Side-chain replacements in an antibody Fv designed against a cyanobacterial cyclic nucleotide-binding protein

The starting design is an antibody Fv that sits across strands and loops of a cyclic nucleotide-binding protein from Cyanophyceae. All structures and outcomes here are model predictions, untested by experiment.

Target sequence: MLNPVVTIEIFQKQAEPQIYTAGQIIFAEGQPGDFMFGIITGEINILVNGKVVETITSGDVFGTGVLVSIKNRTYTAIAKTECKLVSLDEKRFLFAVQETPMFALHVIKNYSERLSRLQHMV

Starting design: VH: QVQLVQSGAEVKKPGASVKVSCKASGYTFTDYGINWVRQATGQGLEWMGWMNPKDGKTGYAQKFQGRVTMTRNTSISTAYMELSSLRSEDTAVYYCARNRSPIDEMVEEGLAVWGQGTTVTVSS VL: QSVLTQPPSVSAAPGQKVTISCSGSSSPVFAVGVYWYQQLPGTAPKLLIYSNDDRPSGIPDRFSGSKSGTSATLGITGLQTGDEADYYCGTHGINTPLDTVFGGGTKLTVL

Predicted complex (target, then binder):
């Protein structure tokens, strides 16, 4: 099954994935942003109100809110390990959806699975 | 009991070096970062740097780059801080402190365990 | 040098409430959280609050923390004479969450 990260890599502006070192902040809660991200390798901690609420890994996407009219980041994303990330701005996200409509379904699937996990937490 | 016990007070002359030790007990020494923080009399806390006991990697505050070296001996669960080219302004209490969370979790929940402090006096 | 600003002192009577502020200069300050330390006279600092509003085991719930944007607050209710101490906020450096930055400290006097 093709994951959404493969499509992000194909359509991103940069020729190669960007490397983030362990502990590096990808973006911070409350900041404006222009990009969504996909994880090729590594782990990312998701923080809300100073607390790790989730750890995501290869094949996961994050930071999409700024592409769908949520102007500011609603969480902080930090590299837990060294990470290779790929990214799309709004223009390239829309183009990827136009050229590969299944990309949108793969992004929805990724978020739906994460939402289900969070909803089952007690 | 998780504990950090530091070496005793030191009196040094300007231009000398000092090496403070910090012996850890009650936990797995290599799992947690060790920080060094100093405090001059009547002054605030000043972070000096961080050391990972597992691999010896360090990160130093810019103010101390080139003068500070942080090391460890894992076989005796002991961290060290060495400060060179001492000046009178380096007179302070030096603390070692351990992160609350294991270093590879990258959740940095503050400095939960502190040593008792080591007074270093630099005078001519 | 600290990029975190605290008032140099605050005071209140026993039994009352006091707040101590901590202001950062710009984003992404506090991105990974705010910490508070109590330093009683002649002792090492002690962690009071981590991750903005969590208390370590053994810290009573009359100590509370909050964060909004680049501003953080330590609240102390039911003040006791034993609360007279220096209070420091802390956070992570800009480059990694492993680096630590302290505020200048606030002396609390209980009158």
């Amino acid at each position: 099954m093709l994951n959404p990260v493969v499509t992000i890599e194909i359509f991103q502006k940069q020729a190669e994935p960007q490397i983030y070192t362990a502990g590096q902040i990808i973006f911070a809660e409350g900041q404006p942003g222009d990009f969504m991200f996909g994880i090729i390798t590594g782990e990312i901690n998701i923080l809300v109100n100073g607390k790790v609420v989730e750890t995501i890994t290869s094949g996961d996407v994050f930071g999409t809110g700024v592409l769908v009219s949520i102007k500011n980041r609603t969480y902080t994303a930090i590299a837990k390990t060294e990470c290779k990330l790929v990214s799309l701005d709004e223009k390239r996200f829309l183009f990827a959806v136009q050229e590969t409509p299944m990309f949108a379904l793969h992004v929805i699937k990724n978020y739906s699975e994460r939402l289900s996990r969070l909803q089952h937490m007690v | 009991q998780v504990q950090l016990v530091q070496s005793g007070a030191e009196v040094k002359k300007p231009g000398a070096s000092v090496k403070v030790s910090c012996k850890a007990s009650g936990y797995t020494f290599t799992d947690y970062g060790i920080n060094w923080v100093r405090q001059a009399t009547g002054q605030g806390l000043e972070w000096m740097g961080w050391m990972n006991p597992k691999d010896g990697k360090t990160g130093y505050a810019q103010k101390f780059q080139g003068r500070v070296t942080m090391t460890r001996n894992t076989s005796i669960s002991t961290a060290y801080m060495e400060l060179s080219s001492l000046r009178s302004e380096d007179t302070a209490v030096y603390y070692c402190a351990r992160n609350r969370s294991p270093i590879d979790e990258m959740v940095e929940e503050g400095l939960a365990v502190w040593g008792q402090g080591t007074t270093v006096t630099v005078s001519s | 040098q600290s990029v975190l600003t605290q008032p140099p002192s605050v005071s209140a009577a026993p039994g009352q409430k006091v707040t101590i502020s901590c202001s950062g200069s710009s984003s992404p300050v506090f991105a990974v959280g705010v910490y508070w330390y109590q330093q009683l006279p002649g002792t090492a600092p002690k962690l009071l609050i981590y991750s903005n509003d969590d208390r370590p085991s053994g810290i009573p719930d009359r100590f509370s923390g909050s964060k909004s944007g680049t501003s953080a607050t330590l609240g102390i209710t039911g003040l006791q004479t034993g609360d007279e101490a220096d209070y420091y906020c802390g956070t992570h450096g800009i480059n990694t969450p492993l680096d630590t930055v302290f505020g200048g400290g606030t002396k609390l006097t209980v009158l």

Binder residues are marked HC (heavy chain) or LC (light chain), and unmarked residues belong to the target. Numbering is sequential along each chain rather than following an antibody scheme.

In CDR-H3, HC Glu105 and HC Met106 meet Lys80, while HC Val107 touches Val52. In CDR-L1, HC Val107's light-chain counterpart in nonpolar contact is LC Val32, which covers Leu47 and Ile78, and the LC Ala31 backbone hydrogen-bonds to Thr76. CDR-L2 makes polar contacts with Asn49, Gly50 and Lys51. In CDR-L3, LC Pro97 rests against Gly23 and Ile78. Each design is made from, and compared with, the best so far, called the incumbent.

1. HC E108L replaces a CDR-H3 glutamate that has no persistent target contact. With this replacement, the predicted verdict for binding is improvement, and the design becomes the incumbent. The leucine also lacks a stable contact, but HC Val107 now reaches Leu47, suggesting an indirect effect on the loop.

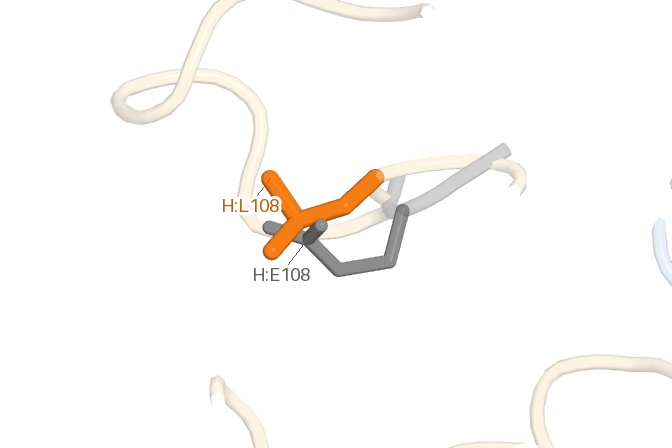
HC E108L, with the old side chain gray and the new one orange; target residues, blue in other close-ups, are too distant to be drawn. The close-ups each come from a single predicted structure, whose polar contacts are dashed; the text follows the consensus of the predictions, so the two can differ.

2. HC M106G removes a CDR-H3 side chain that lies against Ala22, Gly23 and Lys80 in the incumbent. If the binder takes on this replacement, its engagement is expected to be severely impaired. No reliable placement on the target emerges. Lost nonpolar contact and added loop flexibility are both plausible causes.

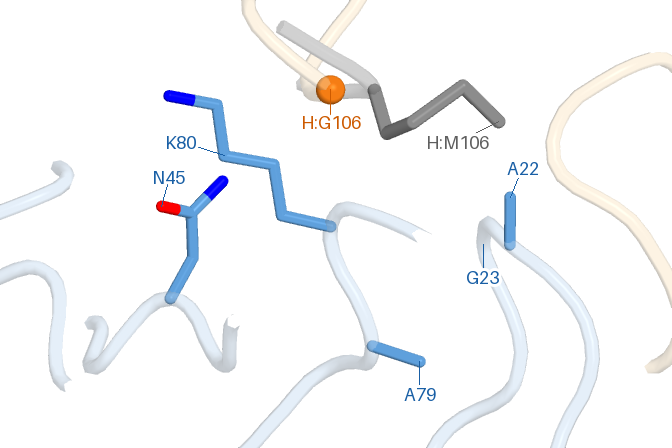
HC M106G with target Ala22, Gly23, Asn45, Ala79 and Lys80.

3. HC M106V puts a short, branched side chain in place of the same methionine. The change leaves predicted affinity about the same, and the incumbent stays. Valine keeps only the Lys80 contact, so a smaller aliphatic group apparently suffices.

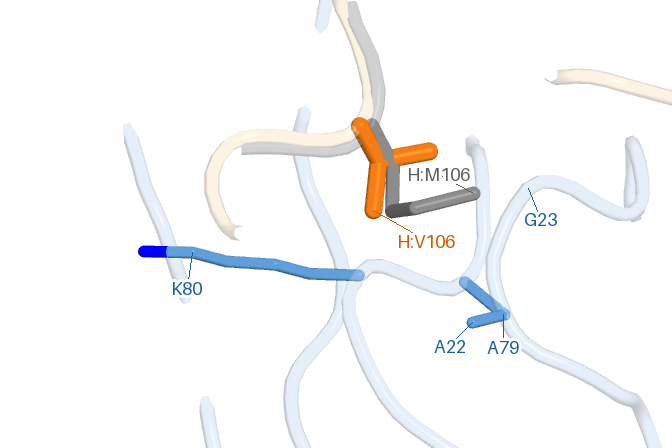
HC M106V with target Ala22, Gly23, Ala79 and Lys80.

4. HC E105R is combined with LC N52S in CDR-L2. The glutamate forms a salt bridge with Lys80 and bonds through its backbone to Asn45; the asparagine hydrogen-bonds to the side chain and backbone of Asn49. The pair appears detrimental to modelled binding and is dropped. Arginine keeps the Asn45 bond without the salt bridge, and serine loses the bond to the Asn49 side chain. LC Ser51 also loses its bonds to Gly50 and Lys51. These losses may outweigh a new salt bridge between LC Lys67 and Glu29.

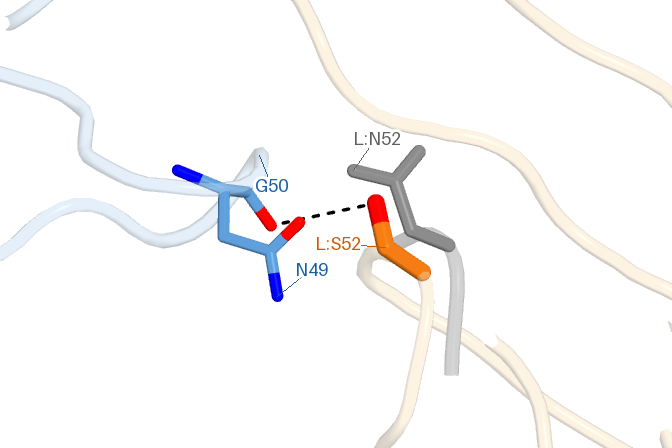
LC N52S with target Asn49 and Gly50.

5. HC M106H accompanies LC P28F in CDR-L1. The methionine contacts Ala22, Gly23 and Lys80, whereas the proline only grazes Ile25, Ala28 and Gln31. Once both are replaced, the predicted interaction is greatly undermined. The binding geometry is uncertain, and this design alone cannot separate the two effects.

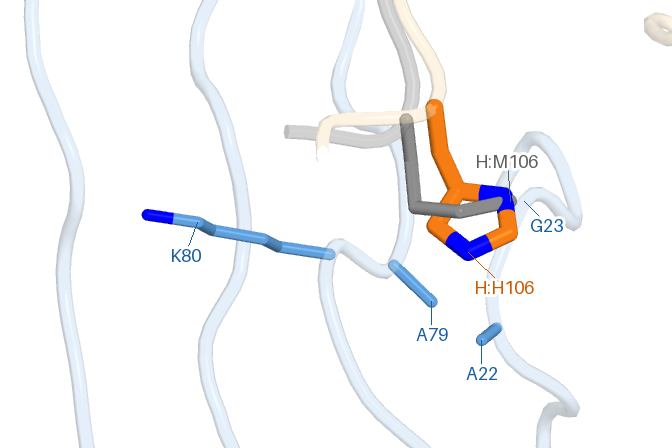
HC M106H with target Ala22, Gly23, Ala79 and Lys80.

6. LC S51W and LC D54Y bring aromatic rings into CDR-L2, where the serine hydrogen-bonds to Gly50 and Lys51 and the aspartate pairs with Lys51. They are expected to weaken the complex substantially. The Fv has no dependable position, perhaps because bulky rings crowd this polar patch while a charge partner disappears.

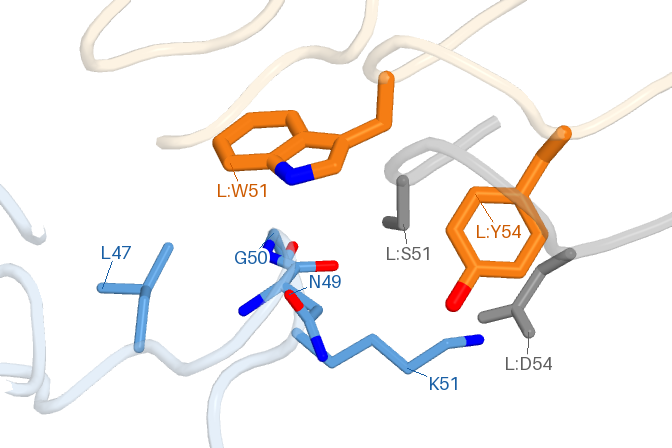
LC S51W and LC D54Y with target Leu47, Asn49, Gly50 and Lys51.

7. LC G33I adds a branched side chain at a CDR-L1 glycine that just brushes Gly50. If it is introduced, the computed verdict is a large impairment of binding. The complex is no longer well defined. Isoleucine may not fit here, or may disfavor a backbone shape that glycine allows.

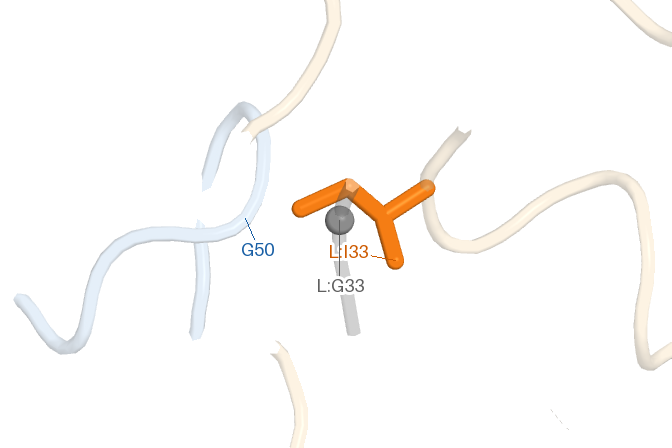
LC G33I with target Gly50.

8. HC M106L alters the contact with Ala22, Gly23 and Lys80, while LC D53Q neutralizes a CDR-L2 aspartate that hydrogen-bonds to Asn49 and pairs with Lys51. With both, engagement is predicted to be strongly impaired. No trustworthy arrangement is available to inspect. The lost charge is a possible cause, but neither replacement is tested alone.

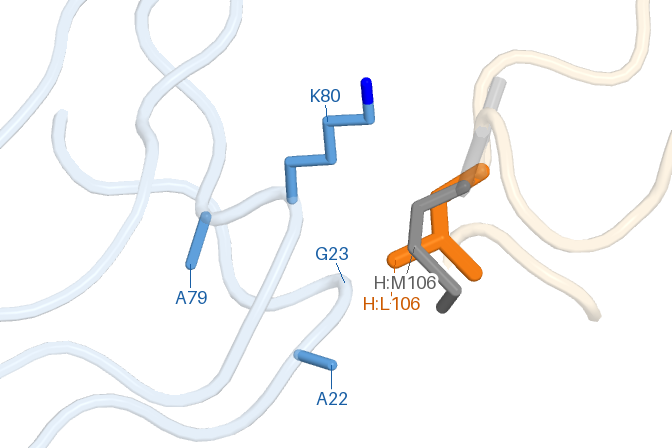
HC M106L with target Ala22, Gly23, Ala79 and Lys80.

9. HC D104E lengthens a CDR-H3 aspartate in marginal contact with Lys80, and HC M106G again removes the nearby methionine. Together they sharply decrease predicted affinity, leaving the binding mode unresolved. Design 2 suggests that the glycine is enough to account for this.

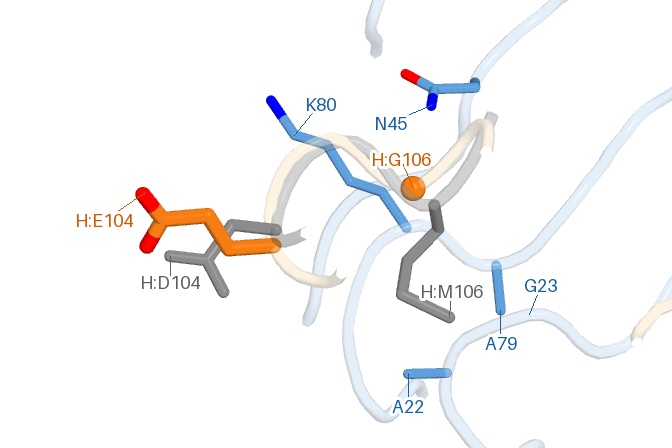
HC M106G and HC D104E with target Ala22, Gly23, Asn45, Ala79 and Lys80.

10. HC M106H, now alone, replaces the methionine beside Ala22, Gly23 and Lys80. It appears highly detrimental to computed binding. Again the Fv cannot be placed with confidence. A rigid, polar ring probably substitutes poorly for an aliphatic chain, which could also explain design 5 without implicating LC P28F.

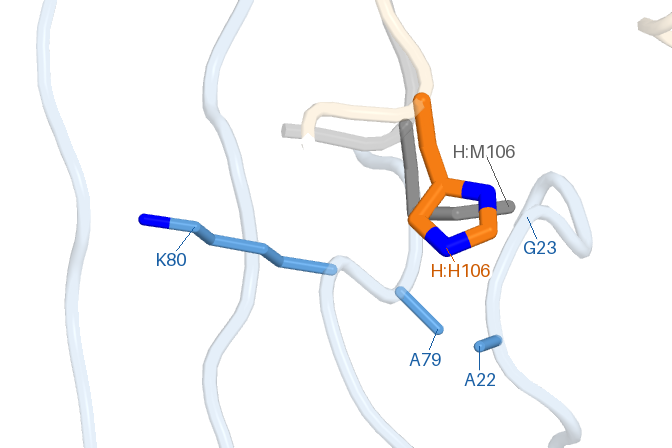
HC M106H beside target Ala22, Gly23, Ala79 and Lys80.

11. HC E105L replaces the glutamate that engages Lys80 and Asn45, and LC P97V replaces the CDR-L3 proline resting on Gly23. Once they are made, the modelled interaction is greatly strengthened, and both join HC E108L in the incumbent. HC Leu105 keeps the backbone bond to Asn45 but gives up the salt bridge. LC Val97 contacts Gly23, Ile25 and Ile78 and forms a main-chain hydrogen bond with Gly23. LC Asn95 and LC Thr96 gain bonds to the backbones of Ile25 and Gly23, respectively, and LC Ala31 reaches Ala28. Meanwhile, HC Val107 leaves Leu47, and LC Asp53 loses its Asn49 bond. Unlike proline, valine has a backbone NH to donate, which may help CDR-L3 settle along the target loop, although the gain cannot be assigned to either replacement alone.

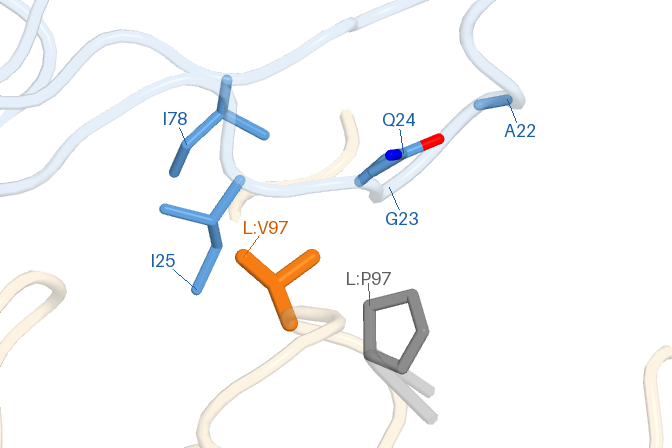
LC P97V with target Ala22, Gly23, Gln24, Ile25 and Ile78.

12. LC D54E and LC N95Q lengthen, respectively, a salt-bridge partner of Lys51 and a residue whose backbone bonds to Ile25. They are expected to leave the complex about as strong as before and are not retained. Both interactions persist, although LC Ser51 loses its Gly50 bond. The tolerance probably reflects a conserved charge and a bond that needs only main-chain atoms.

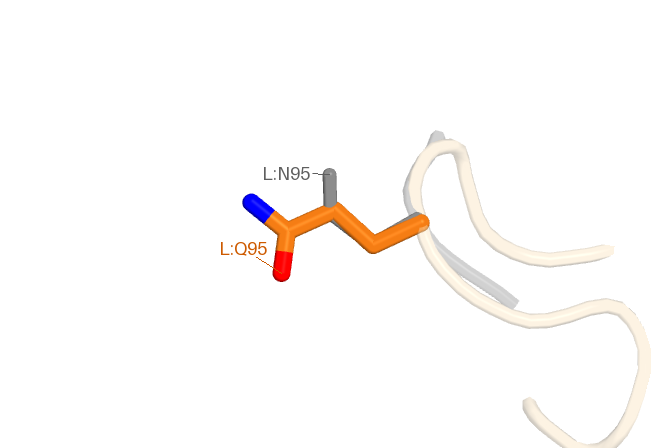
LC N95Q, with no target residue near enough to be drawn.

13. LC S51Q replaces the serine bonded to Gly50 and Lys51, and LC V97F enlarges the valine against Gly23, Ile25 and Ile78. The predicted verdict is impaired binding. Glutamine touches Lys51 without the serine's hydrogen bonds. Phenylalanine retains Gly23 and Ile78 but trades Ile25 for Leu47. Contacts from HC Val107 to Val52, LC Ala31 to Ala28 and LC Val32 to Leu47 disappear, suggesting that the added bulk unsettles neighboring loops.

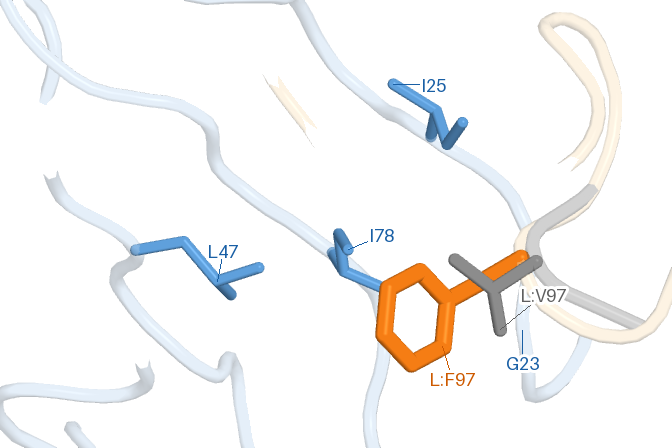
LC V97F with target Gly23, Ile25, Leu47 and Ile78.

14. HC M106S puts a small polar residue where methionine meets Ala22, Gly23 and Lys80. If the binder takes it on, engagement is expected to be much poorer. Serine hydrogen-bonds to Asn45 and HC Val107 regains Leu47, but these apparently cannot compensate for the lost nonpolar contacts.

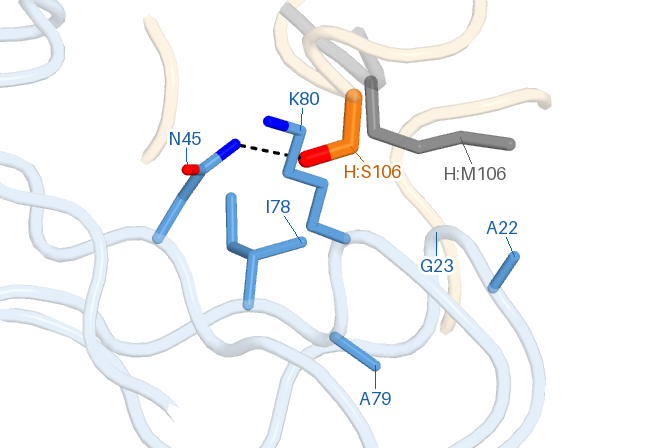
HC M106S with target Ala22, Gly23, Asn45, Ile78, Ala79 and Lys80.

15. HC M106L replaces the same methionine, while LC G33A adds a methyl group near Gly50. The combined change decreases predicted affinity, and the incumbent stands. Leucine keeps Ala22 and Lys80 but not Gly23, and alanine still only skims Gly50. LC Asp53 regains its Asn49 bond, whereas LC Val32 loses Leu47. Poorer fit in either altered loop could be responsible.

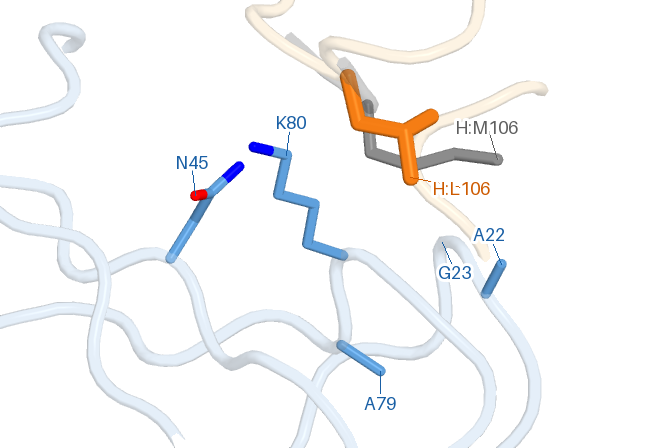
HC M106L with target Ala22, Gly23, Asn45, Ala79 and Lys80.

The best overall is design 11, carrying HC E108L, HC E105L and LC P97V. Its interface is confidently modelled, and it is predicted to bind far better than the starting design.

Final design: VH: QVQLVQSGAEVKKPGASVKVSCKASGYTFTDYGINWVRQATGQGLEWMGWMNPKDGKTGYAQKFQGRVTMTRNTSISTAYMELSSLRSEDTAVYYCARNRSPIDLMVLEGLAVWGQGTTVTVSS VL: QSVLTQPPSVSAAPGQKVTISCSGSSSPVFAVGVYWYQQLPGTAPKLLIYSNDDRPSGIPDRFSGSKSGTSATLGITGLQTGDEADYYCGTHGINTVLDTVFGGGTKLTVL

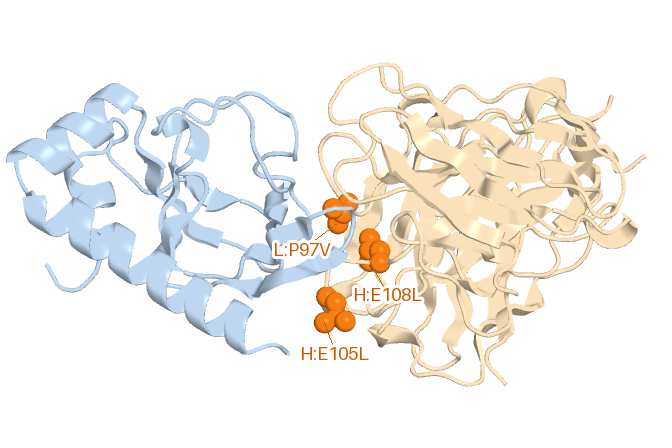
The final complex, with the target pale blue, the binder pale orange and side chains that differ from the start as orange spheres.

Against this target, the predictions favor aliphatic side chains of moderate size combined with backbone hydrogen bonds. HC position 106 prefers methionine against Ala22, Gly23 and Lys80, with valine tolerated. HC Val107 and LC Val32 cover the nonpolar strand residues Val52, Leu47 and Ile78, while LC positions 95 to 97 bond to the backbone at Gly23 and Ile25. LC Val97 and HC Leu105 are favored as a pair, even at the cost of the Lys80 salt bridge, and HC Leu108 seems to help indirectly. Around Asn49 to Lys51, the favored arrangement keeps the small, polar LC Ser51 and LC Asn52, with acidic residues at LC positions 53 and 54.

The predictions argue against glycine, serine or histidine at HC position 106 and isoleucine in place of LC Gly33. They also discourage larger residues at LC positions 51 and 97 and loss of the CDR-L2 negative charges, although that evidence comes only from paired replacements.